The target was a nucleotidyl transferase domain-containing protein known from a marine metagenome.

Target sequence: MVETLFCAREKISDSVIVSYGDIIYEKKVLEKLLSSSDDISVITDENWMEYWKIRFENPLDDAESLVLDNNGNITSIGQKTDNVENIDGQYIGLMKFQNRGTEFLKSFYDKCKLRVRNGKNPLNPKVPFEKSYMTDLLHGMVNEGYKIKAIPVRNGWLELDSYDDFVKYQLMFKEKTISKFFNAYDN

Starting binder, 65 residues: GKKYRVFIIDEYMEEPIVIDDVKDHIFIYDKRPNGEPLMALYDPDRNILRLLYVDGSTEIVYLDN

Computed backbone of the complex, before any changes:
């Protein structure tokens, strides 16, 4: 995912939105992201538990950390945890880099790429640098002292990751029971 | 308004999809009358796309190699 983004490194300038290809979101979610003045902003779903419960038998088995400080900046993201106290929301894969944020992103990536020449992947020691997750990059940036603002929403998005998700969404759209999580008509 | 460059990334993609000069990034929903798919799931084992529509109908698209 990180290497996919950086294949177009020379286009990472000015104001940039990065979105995963397997998510959909309501217009109001995007509008909230666009209204942020922060250099680096990430959409987080505060009502994630109710959404995970329809997708997973045990939501905490696949949960990742997202911890905020008092100013709403991320202090931990994408780390495995089974403790709900380490989960202030869920990262949805929708983010914005603007102002100096694109410079910070590229500078940190370049630093990590140079560091990997002499050792293990500084973003995640369990995978090659070329297979680093976006949350590995964001967490590494936080540890380096960069500010990443969490932009909270409550639902308004879906992730289609598996055939099990597909079957569930198909039924919920047909029965019109999905609107709490995603309303296709009320953008 | 402010212009944005949008990068769409996926684990199955080697390069991002890049969309230049987006002023209001709502293209996925503003341009989805009832004739376009809402979501798609790629099945790499069968090389197919499973399409999901807002009314709950589905379609399978067989991809060429």
């Amino acid at each position: 995912m990180v290497e996919t983004l950086f294949c177009a490194r020379e286009k990472i300038s000015d104001s940039v939105i990065v979105s995963y290809g397997d998510i959909i979101y309501e217009k109001k979610v995007l509008e909230k992201l666009l209204s942020s003045s922060d250099d680096i902003s990430v959409i987080t779903d505060e009502n994630w538990m109710e959404y995970w419960k329809i997708r997973f038998e045990n939501p905490l088995d696949d949960a990742e950390s997202l911890v905020l400080d008092n100013n709403g900046n991320i202090t931990s993201i994408g780390q495995k945890t089974d403790n709900v106290e380490n989960i202030d929301g869920q990262y949805i894969g929708l983010m914005k880099f603007q102002n100096r944020g694109t410079e910070f992103l590229k500078s940190f990536y370049d630093k990590c790429k140079l560091r990997v020449r002499n050792g293990k992947n500084p973003l995640n020691p369990k995978v090659p640098f070329e297979k680093s997750y976006m949350t590995d990059l964001l967490h590494g940036m936080v540890n380096e002292g960069y500010k990443i603002k969490a932009i909270p929403v409550r639902n308004g998005w879906l992730e289609l990751d598996s055939y099990d998700d597909f079957v569930k969404y198909q039924l919920m759209f047909k029965e019109k029971t999905i609107s709490k999580f995603f309303n296709a008509y009320d953008n | 308004g402010k212009k944005y460059r949008v990068f769409i990334i996926d684990e199955y993609m080697e390069e991002p999809i890049v969309i230049d000069d987006v002023k209001d990034h709502i293209f996925i929903y503003d341009k989805r009358p009832n004739g376009e798919p809402l979501m798609a799931l790629y099945d790499p084992d069968r090389n197919i796309l499973r399409l999901l529509y807002v009314d709950g109908s589905t379609e399978i698209v067989y991809l060429d190699n």

The structures were modelled, and every effect reported here rests on how a structure prediction model scored the interface; nothing was measured.

The first step took the starting binder as the current lead and made the edit V54I. It seemed that V54I, when placed in this lead, was inconsequential for predicted binding. Val54 sat in a binder loop, where it packed against Phe173 and Tyr185 of the target. Ile54 kept both contacts and added Ala184. Both side chains are aliphatic and differ by a single carbon, which probably explains why so little changed. The starting binder remained the current lead.

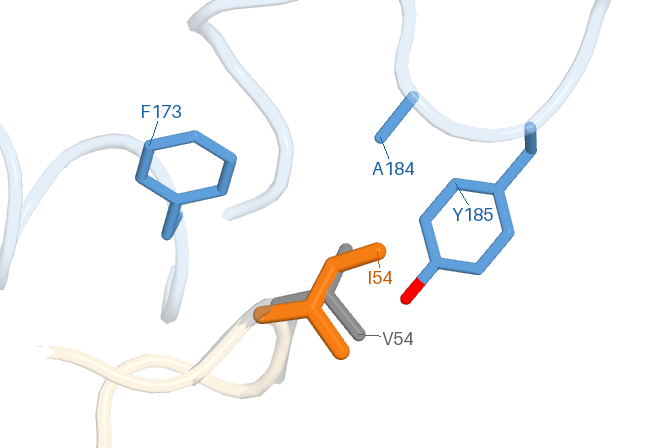
Close-up of V54I, with the old side chain in gray, the new one in orange and target residues Phe173, Ala184 and Tyr185 in blue. The close-ups each come from a single predicted structure, whose polar contacts are dashed; the discussion ignores those that don't recur across predictions.

The next step made the edit E11Q. For the E11Q variant, predicted affinity for the target stayed level with that of the current lead. Glu11 lay in a loop at the margin of the interface, close to the target's Met1 but without a firm contact. Gln11 was just as peripheral, lying near Met1 and Asp161. Elsewhere, the binder's Tyr4 no longer packed on Lys96 of the target. The edit removed a negative charge, but that charge had no evident partner on the target, so its loss may have mattered little. The lead was unchanged.

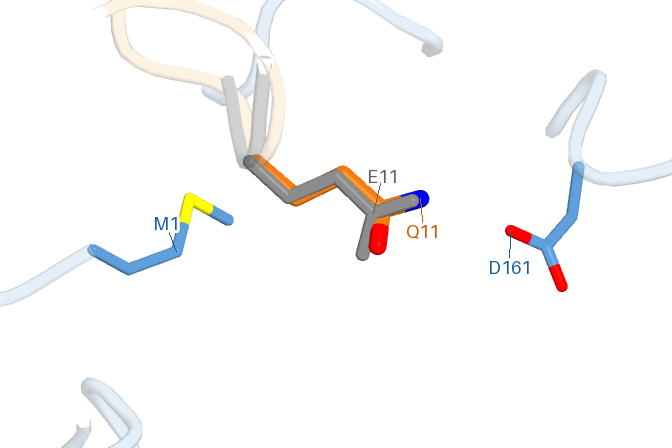
Close-up of E11Q, with target residues Met1 and Asp161 drawn.

Three edits were then made together: D10E, R50E and G56S. Applied to this binder, they yielded what was predicted to be a looser binder of the target. Asp10, in a loop, had lain near Met1, Thr4, Gly21 and Asp22 of the target; Glu10 packed against Asp22, a residue of the same charge. Arg50, on the fourth strand, had packed on Tyr163 and Phe166, whereas Glu50 held no steady contact. Gly56, on the fifth strand, had skirted Gln170, Phe173 and Lys174, and Ser56 made no lasting contact either. The whole binder also shifted in its modelled pose. Leu38 lost its packing on Ile24, Phe173 and Phe182, while Asp24 gained a salt bridge with the target's Lys27, Phe27 gained packing on Ile24, and Tyr29 gained packing on Phe173. Repulsion between Glu10 and Asp22 may have contributed, but the three edits cannot be separated. None was kept.

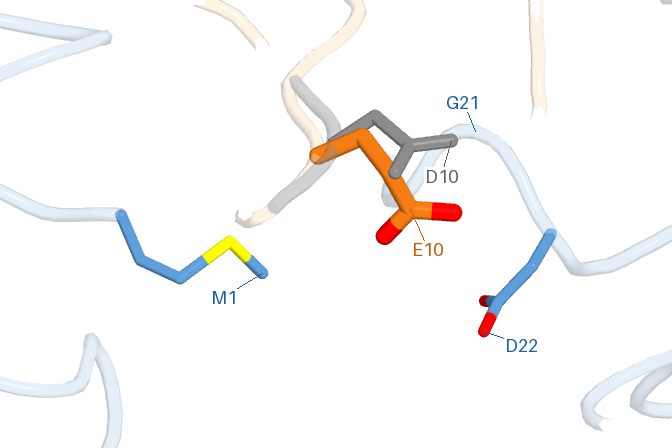
Close-up of D10E, with target residues Met1, Gly21 and Asp22 drawn.

The following step made the edit Y4H. It seemed that Y4H, when placed in the current lead, was favorable to predicted binding. Tyr4 lay in the loop leading into the binder's first strand and packed on Ser15, Ile17, Leu34 and Lys96 of the target. His4 kept the first three of these contacts, gave up Lys96 and formed a hydrogen bond to Ser15. Lys2 lost its own hydrogen bond to Ser15, and Val22 came to pack on Leu30 and Leu34. Histidine may suit this site because its ring can pack on the apolar neighbors while also offering a polar group to the serine. Y4H was carried forward, and this variant became the current lead.

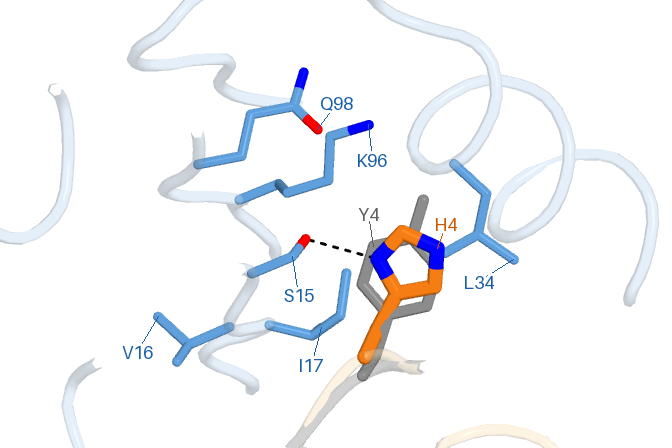
Close-up of Y4H, with target residues Ser15, Val16, Ile17, Leu34, Lys96 and Gln98 drawn.

Position 50 was then revisited on its own with the edit R50Y. For the R50Y variant, predicted affinity for the target fell relative to the current lead. Tyr50 packed on Tyr163 and Phe166, just as Arg50 had, so the contacts at this position do not explain the result. Nearby, Leu41 lost its packing on Phe166, while Met39 gained a contact with Glu159. The loss at Leu41 may be part of the cost. Arg50 stayed in the lead.

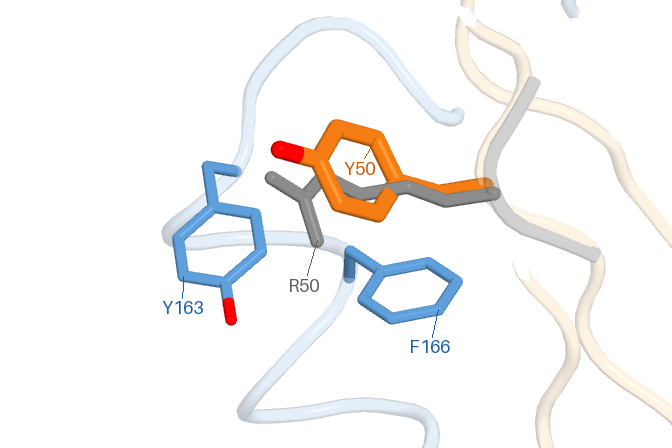
Close-up of R50Y, with target residues Tyr163 and Phe166 drawn.

The next step combined L38M, L52R and D55Y. Applied to this binder, the three edits yielded a looser binder of the target, again by prediction. Leu38, on the third strand, had packed on Ile24 and Phe173; Met38 came only loosely near Phe166. Leu52, on the fourth strand, had packed on Phe166, Tyr169, Gln170 and Phe173, and Arg52 held none of them steadily. Asp55, in a loop, had been near Phe173 and Lys174, and Tyr55 made no steady contact. The pose shifted, and Met39 lost Leu158, Leu160 and Tyr169. A charged side chain is probably a poor replacement for leucine among these largely aromatic neighbors, although the combination leaves the share of each edit unknown. The lead stood as before.

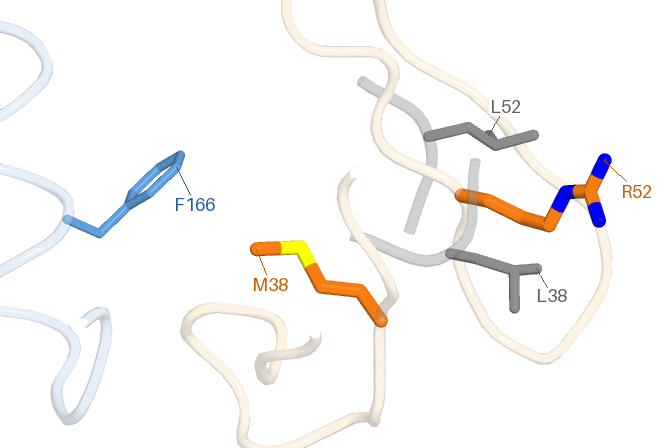
Close-up of L52R and L38M, with the old binder laid onto the new pose and target residue Phe166 drawn.

A single edit followed, F27W. It seemed that F27W, when placed in the current lead, was inconsequential for predicted binding. Phe27 sat on the binder's helix, near the target's Tyr25 but not firmly against it, and Trp27 occupied much the same marginal position. One aromatic side chain had replaced another where little contact was at stake, which may be why the prediction hardly moved. Phe27 was retained.

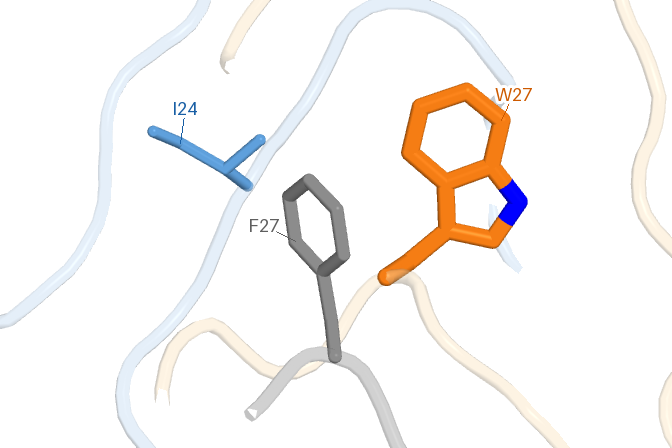
Close-up of F27W, with target residue Ile24 drawn.

The next step made Y29L, M39L and A40S together. For this triple variant, predicted affinity for the target rose relative to the current lead. On the helix, Tyr29 had packed on Phe182 and Ala184, while Leu29 packed on Tyr25 instead. On the third strand, Met39 had packed on Ile24, Leu158, Leu160 and Tyr169, and Leu39 kept all but Leu158. Residue 40 stayed at the edge of Leu160 both before and after. Other helix residues gained contacts: Ile26 packed on Lys27, Asp30 formed a salt bridge with Lys27, and the side chain of Arg32 hydrogen-bonded to the backbone of Tyr25. Val22 lost Leu30. The added polar and charged contacts may have helped, but no single edit can be credited. All three were carried forward in the new current lead.

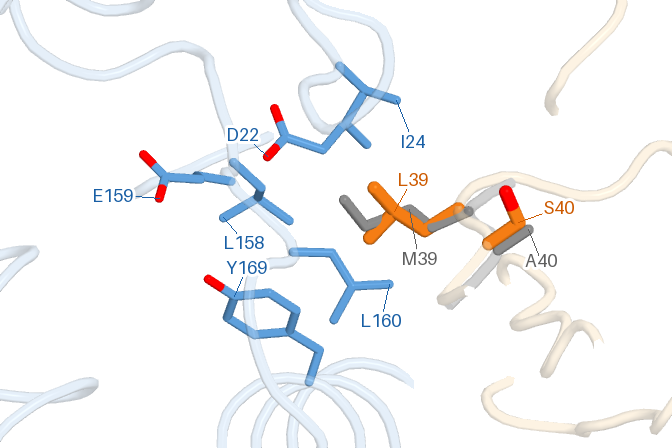
Close-up of M39L and A40S, with target residues Asp22, Ile24, Leu158, Glu159, Leu160 and Tyr169 drawn.

Position 52 was then edited alone, as L52F. Applied to this binder, L52F yielded a much looser predicted binder of the target. Leu52 had packed on Phe166, Tyr169, Gln170 and Phe173; Phe52 kept only Phe166 and Gln170. On the helix, His25 lost a hydrogen bond to Tyr25, and both Ile26 and Asp30 lost their contacts with Lys27, while Val22 regained Leu30. The larger, rigid aromatic ring probably fits this crowded site less well than leucine. The lead kept Leu52.

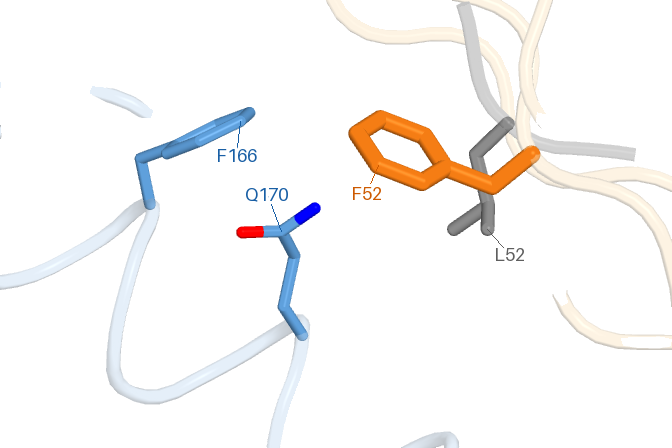
Close-up of L52F, with the old binder laid onto the new pose and target residues Phe166 and Gln170 drawn.

The next edit was I9R, in the middle of the binder's first strand. It seemed that I9R, when placed in the current lead, was strongly unfavorable to predicted binding. Ile9 had packed on Met1, Thr4, Leu5, Val18, Tyr20 and Met134. Arg9 packed only on Met1, though its side chain also hydrogen-bonded to that residue's backbone. The strand's backbone hydrogen bonds with Ser19 and Gly21 survived. Phe7, Asp10 and Val22 gained contacts with Val18, Gly21 and Leu30 respectively, and Pro33 lost Ala184. A charged side chain probably could not make up for the lost apolar packing. Ile9 stayed.

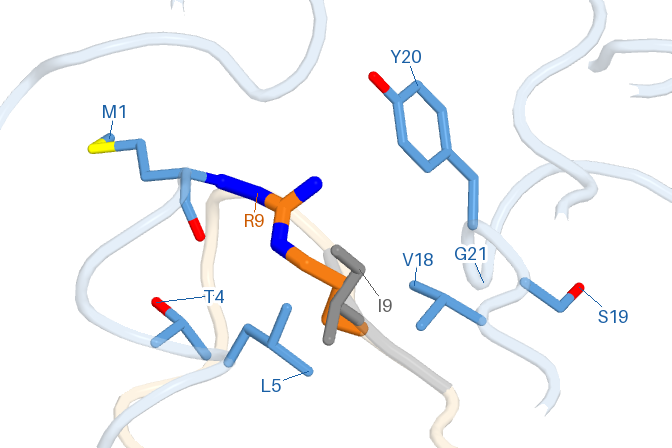
Close-up of I9R, with target residues Met1, Thr4, Leu5, Val18, Ser19, Tyr20 and Gly21 drawn.

I8L, E14P and L38M came next as a set. For this variant, predicted affinity for the target fell relative to the current lead. Ile8 had been near Ser19, Tyr20 and Gly21, and Leu8 was near Ser19 alone. Residue 14 remained at the edge of Thr4 and Cys7. Met38 kept the packing of Leu38 on Ile24, Phe173 and Phe182. The edited positions therefore offer little explanation. Farther away, Arg32 lost its hydrogen bond to the backbone of Tyr25 and Pro33 lost Ala184 and Tyr185, while Val54 gained Ala184. None of the three edits was adopted.

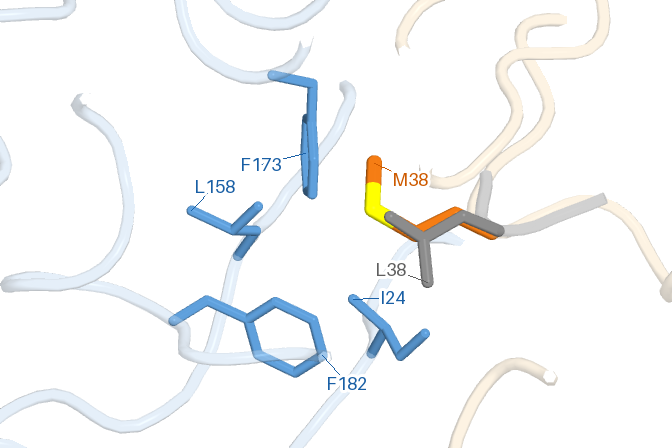
Close-up of L38M, with target residues Ile24, Leu158, Phe173 and Phe182 drawn.

The following step combined I9V, L29F and L51H. Applied to this binder, the set yielded a looser predicted binder of the target. Val9 kept Met1, Thr4, Leu5 and Tyr20, along with the backbone hydrogen bonds, but lost Val18 and Met134. Leu29 had packed on Tyr25, whereas Phe29 only came near Lys27. Residue 51, on the fourth strand, was marginal to Phe166 in both forms. Ile26 lost Lys27, Arg32 lost its hydrogen bond to the backbone of Tyr25, and Pro33 lost Ala184. Valine's smaller side chain may have left the site around position 9 less well filled, but the edits were not tested apart. The lead did not change.

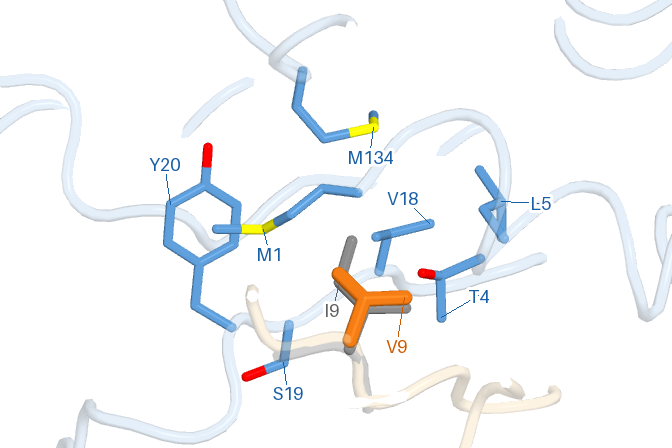
Close-up of I9V, with target residues Met1, Thr4, Leu5, Val18, Ser19, Tyr20 and Met134 drawn.

Residue 14 was then edited alone, as E14L. It seemed that E14L, when placed in the current lead, was inconsequential for predicted binding. Glu14 and Leu14 both lay in a loop at the fringe of Thr4 and Cys7, without firm contact. With so little contact to alter, even a change from charged to apolar apparently counted for little. Glu14 was retained.

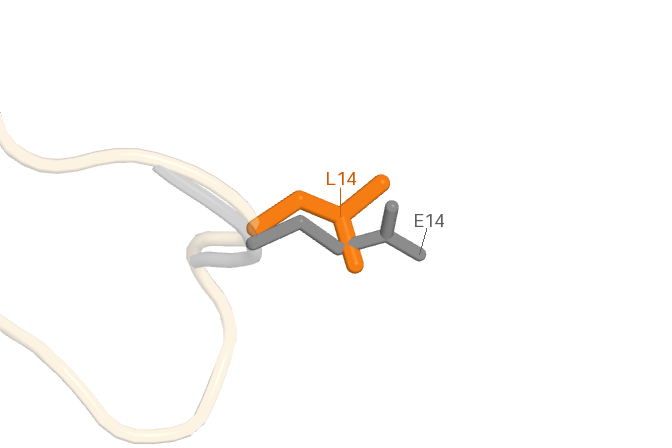
Close-up of E14L, where no target residue is close enough to be drawn.

The next step made H4N, L51F and G56L together. For this variant, predicted affinity for the target fell far below that of the current lead. Asn4 kept the hydrogen bond to Ser15 and the packing on Ile17 and Leu34, but no longer packed on Ser15. Phe51 lost even the slight proximity of Leu51 to Phe166. Gly56 had bordered Gln170, Phe173 and Lys174, while Leu56 lay near Tyr163. The pose shifted; Arg32 lost its hydrogen bond to the backbone of Tyr25, and Pro33 lost Ala184 and Tyr185, although Phe7 gained Val18 and Val22 gained Leu30. Asparagine lacks histidine's ring, which may have weakened the packing at position 4, but the drop belongs to the set as a whole. His4, Leu51 and Gly56 all stayed.

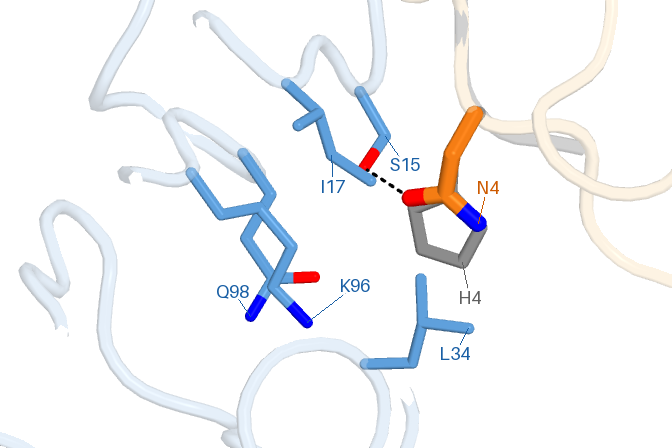
Close-up of H4N, with target residues Ser15, Ile17, Leu34, Lys96 and Gln98 drawn.

The step after that made the edit P33L. Applied to this binder, P33L yielded a tighter predicted binder of the target. Pro33, on the helix, had packed on Ala184 and Tyr185. Leu33 kept Ala184, exchanged Tyr185 for Asn187 and added Phe182. The side chain of Arg32 now hydrogen-bonded to the backbone of Ile23 rather than Tyr25, Leu39 gained Leu158, and Val22 lost Ile17. Leucine's longer, more flexible apolar side chain probably reaches this surface better than proline's compact ring. P33L was carried forward.

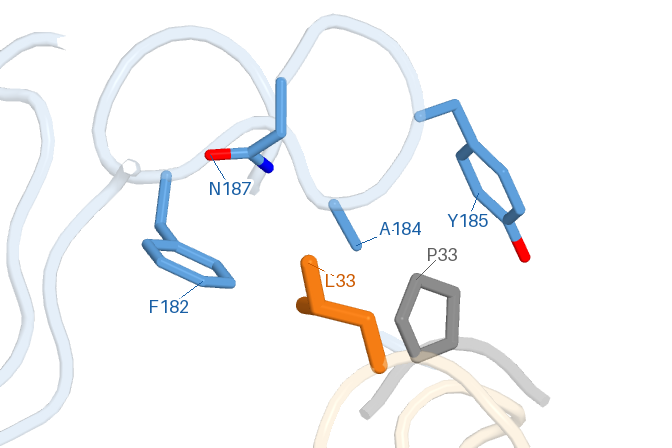
Close-up of P33L, with target residues Phe182, Ala184, Tyr185 and Asn187 drawn.

That variant was the overall best. It combined Y4H, Y29L, P33L, M39L and A40S, and was predicted to bind far better than the starting design, through an interface modelled with confidence.

Best binder sequence: GKKHRVFIIDEYMEEPIVIDDVKDHIFILDKRLNGEPLLSLYDPDRNILRLLYVDGSTEIVYLDN

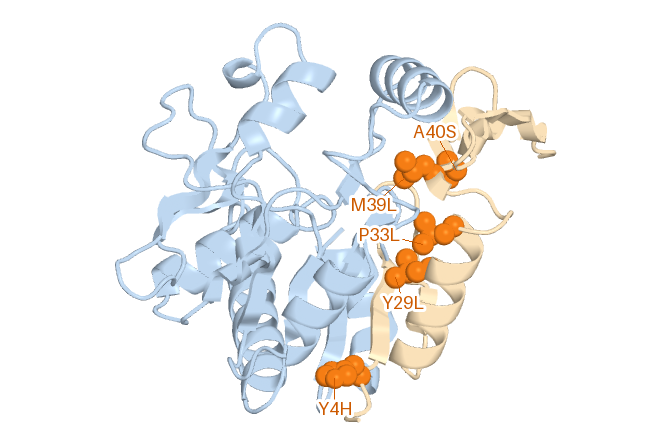
The whole complex, with the target in pale blue, the binder in pale orange and the side chains that differ from the starting design shown as orange spheres.

Taken together, the predictions favor a binder that keeps an apolar side chain at the center of its first strand. Ile9 filled a site lined by Met1, Thr4, Leu5, Val18, Tyr20 and Met134; arginine there was very costly, and valine appeared only in a weaker combination. They equally favor leucine at position 52, against Phe166, Tyr169, Gln170 and Phe173. Phenylalanine was much worse, and arginine belonged to a set that also lost ground. At position 4, a side chain that both packs and hydrogen-bonds to Ser15 seems best, with histidine preferred to tyrosine; asparagine was tried only within a poor set. Arg50 is best kept, since tyrosine alone was worse and glutamate came in a losing group, though the contacts do not fully show why.

Near the end of the helix, leucine at position 33 was preferred to proline, facing Phe182, Ala184 and Asn187. Leu29, Leu39 and Ser40 were favored only as a group, so their separate merits remain open. Leu38, Leu51 and Gly56 are prudent to leave alone, since every set that altered them was predicted to be worse, but none was tested singly. Positions 11, 14, 27 and 54 tolerated the single edits tried and offer little obvious gain. What the predictions most clearly advise against is placing charge in the apolar site at position 9 or a bulky aromatic ring at position 52.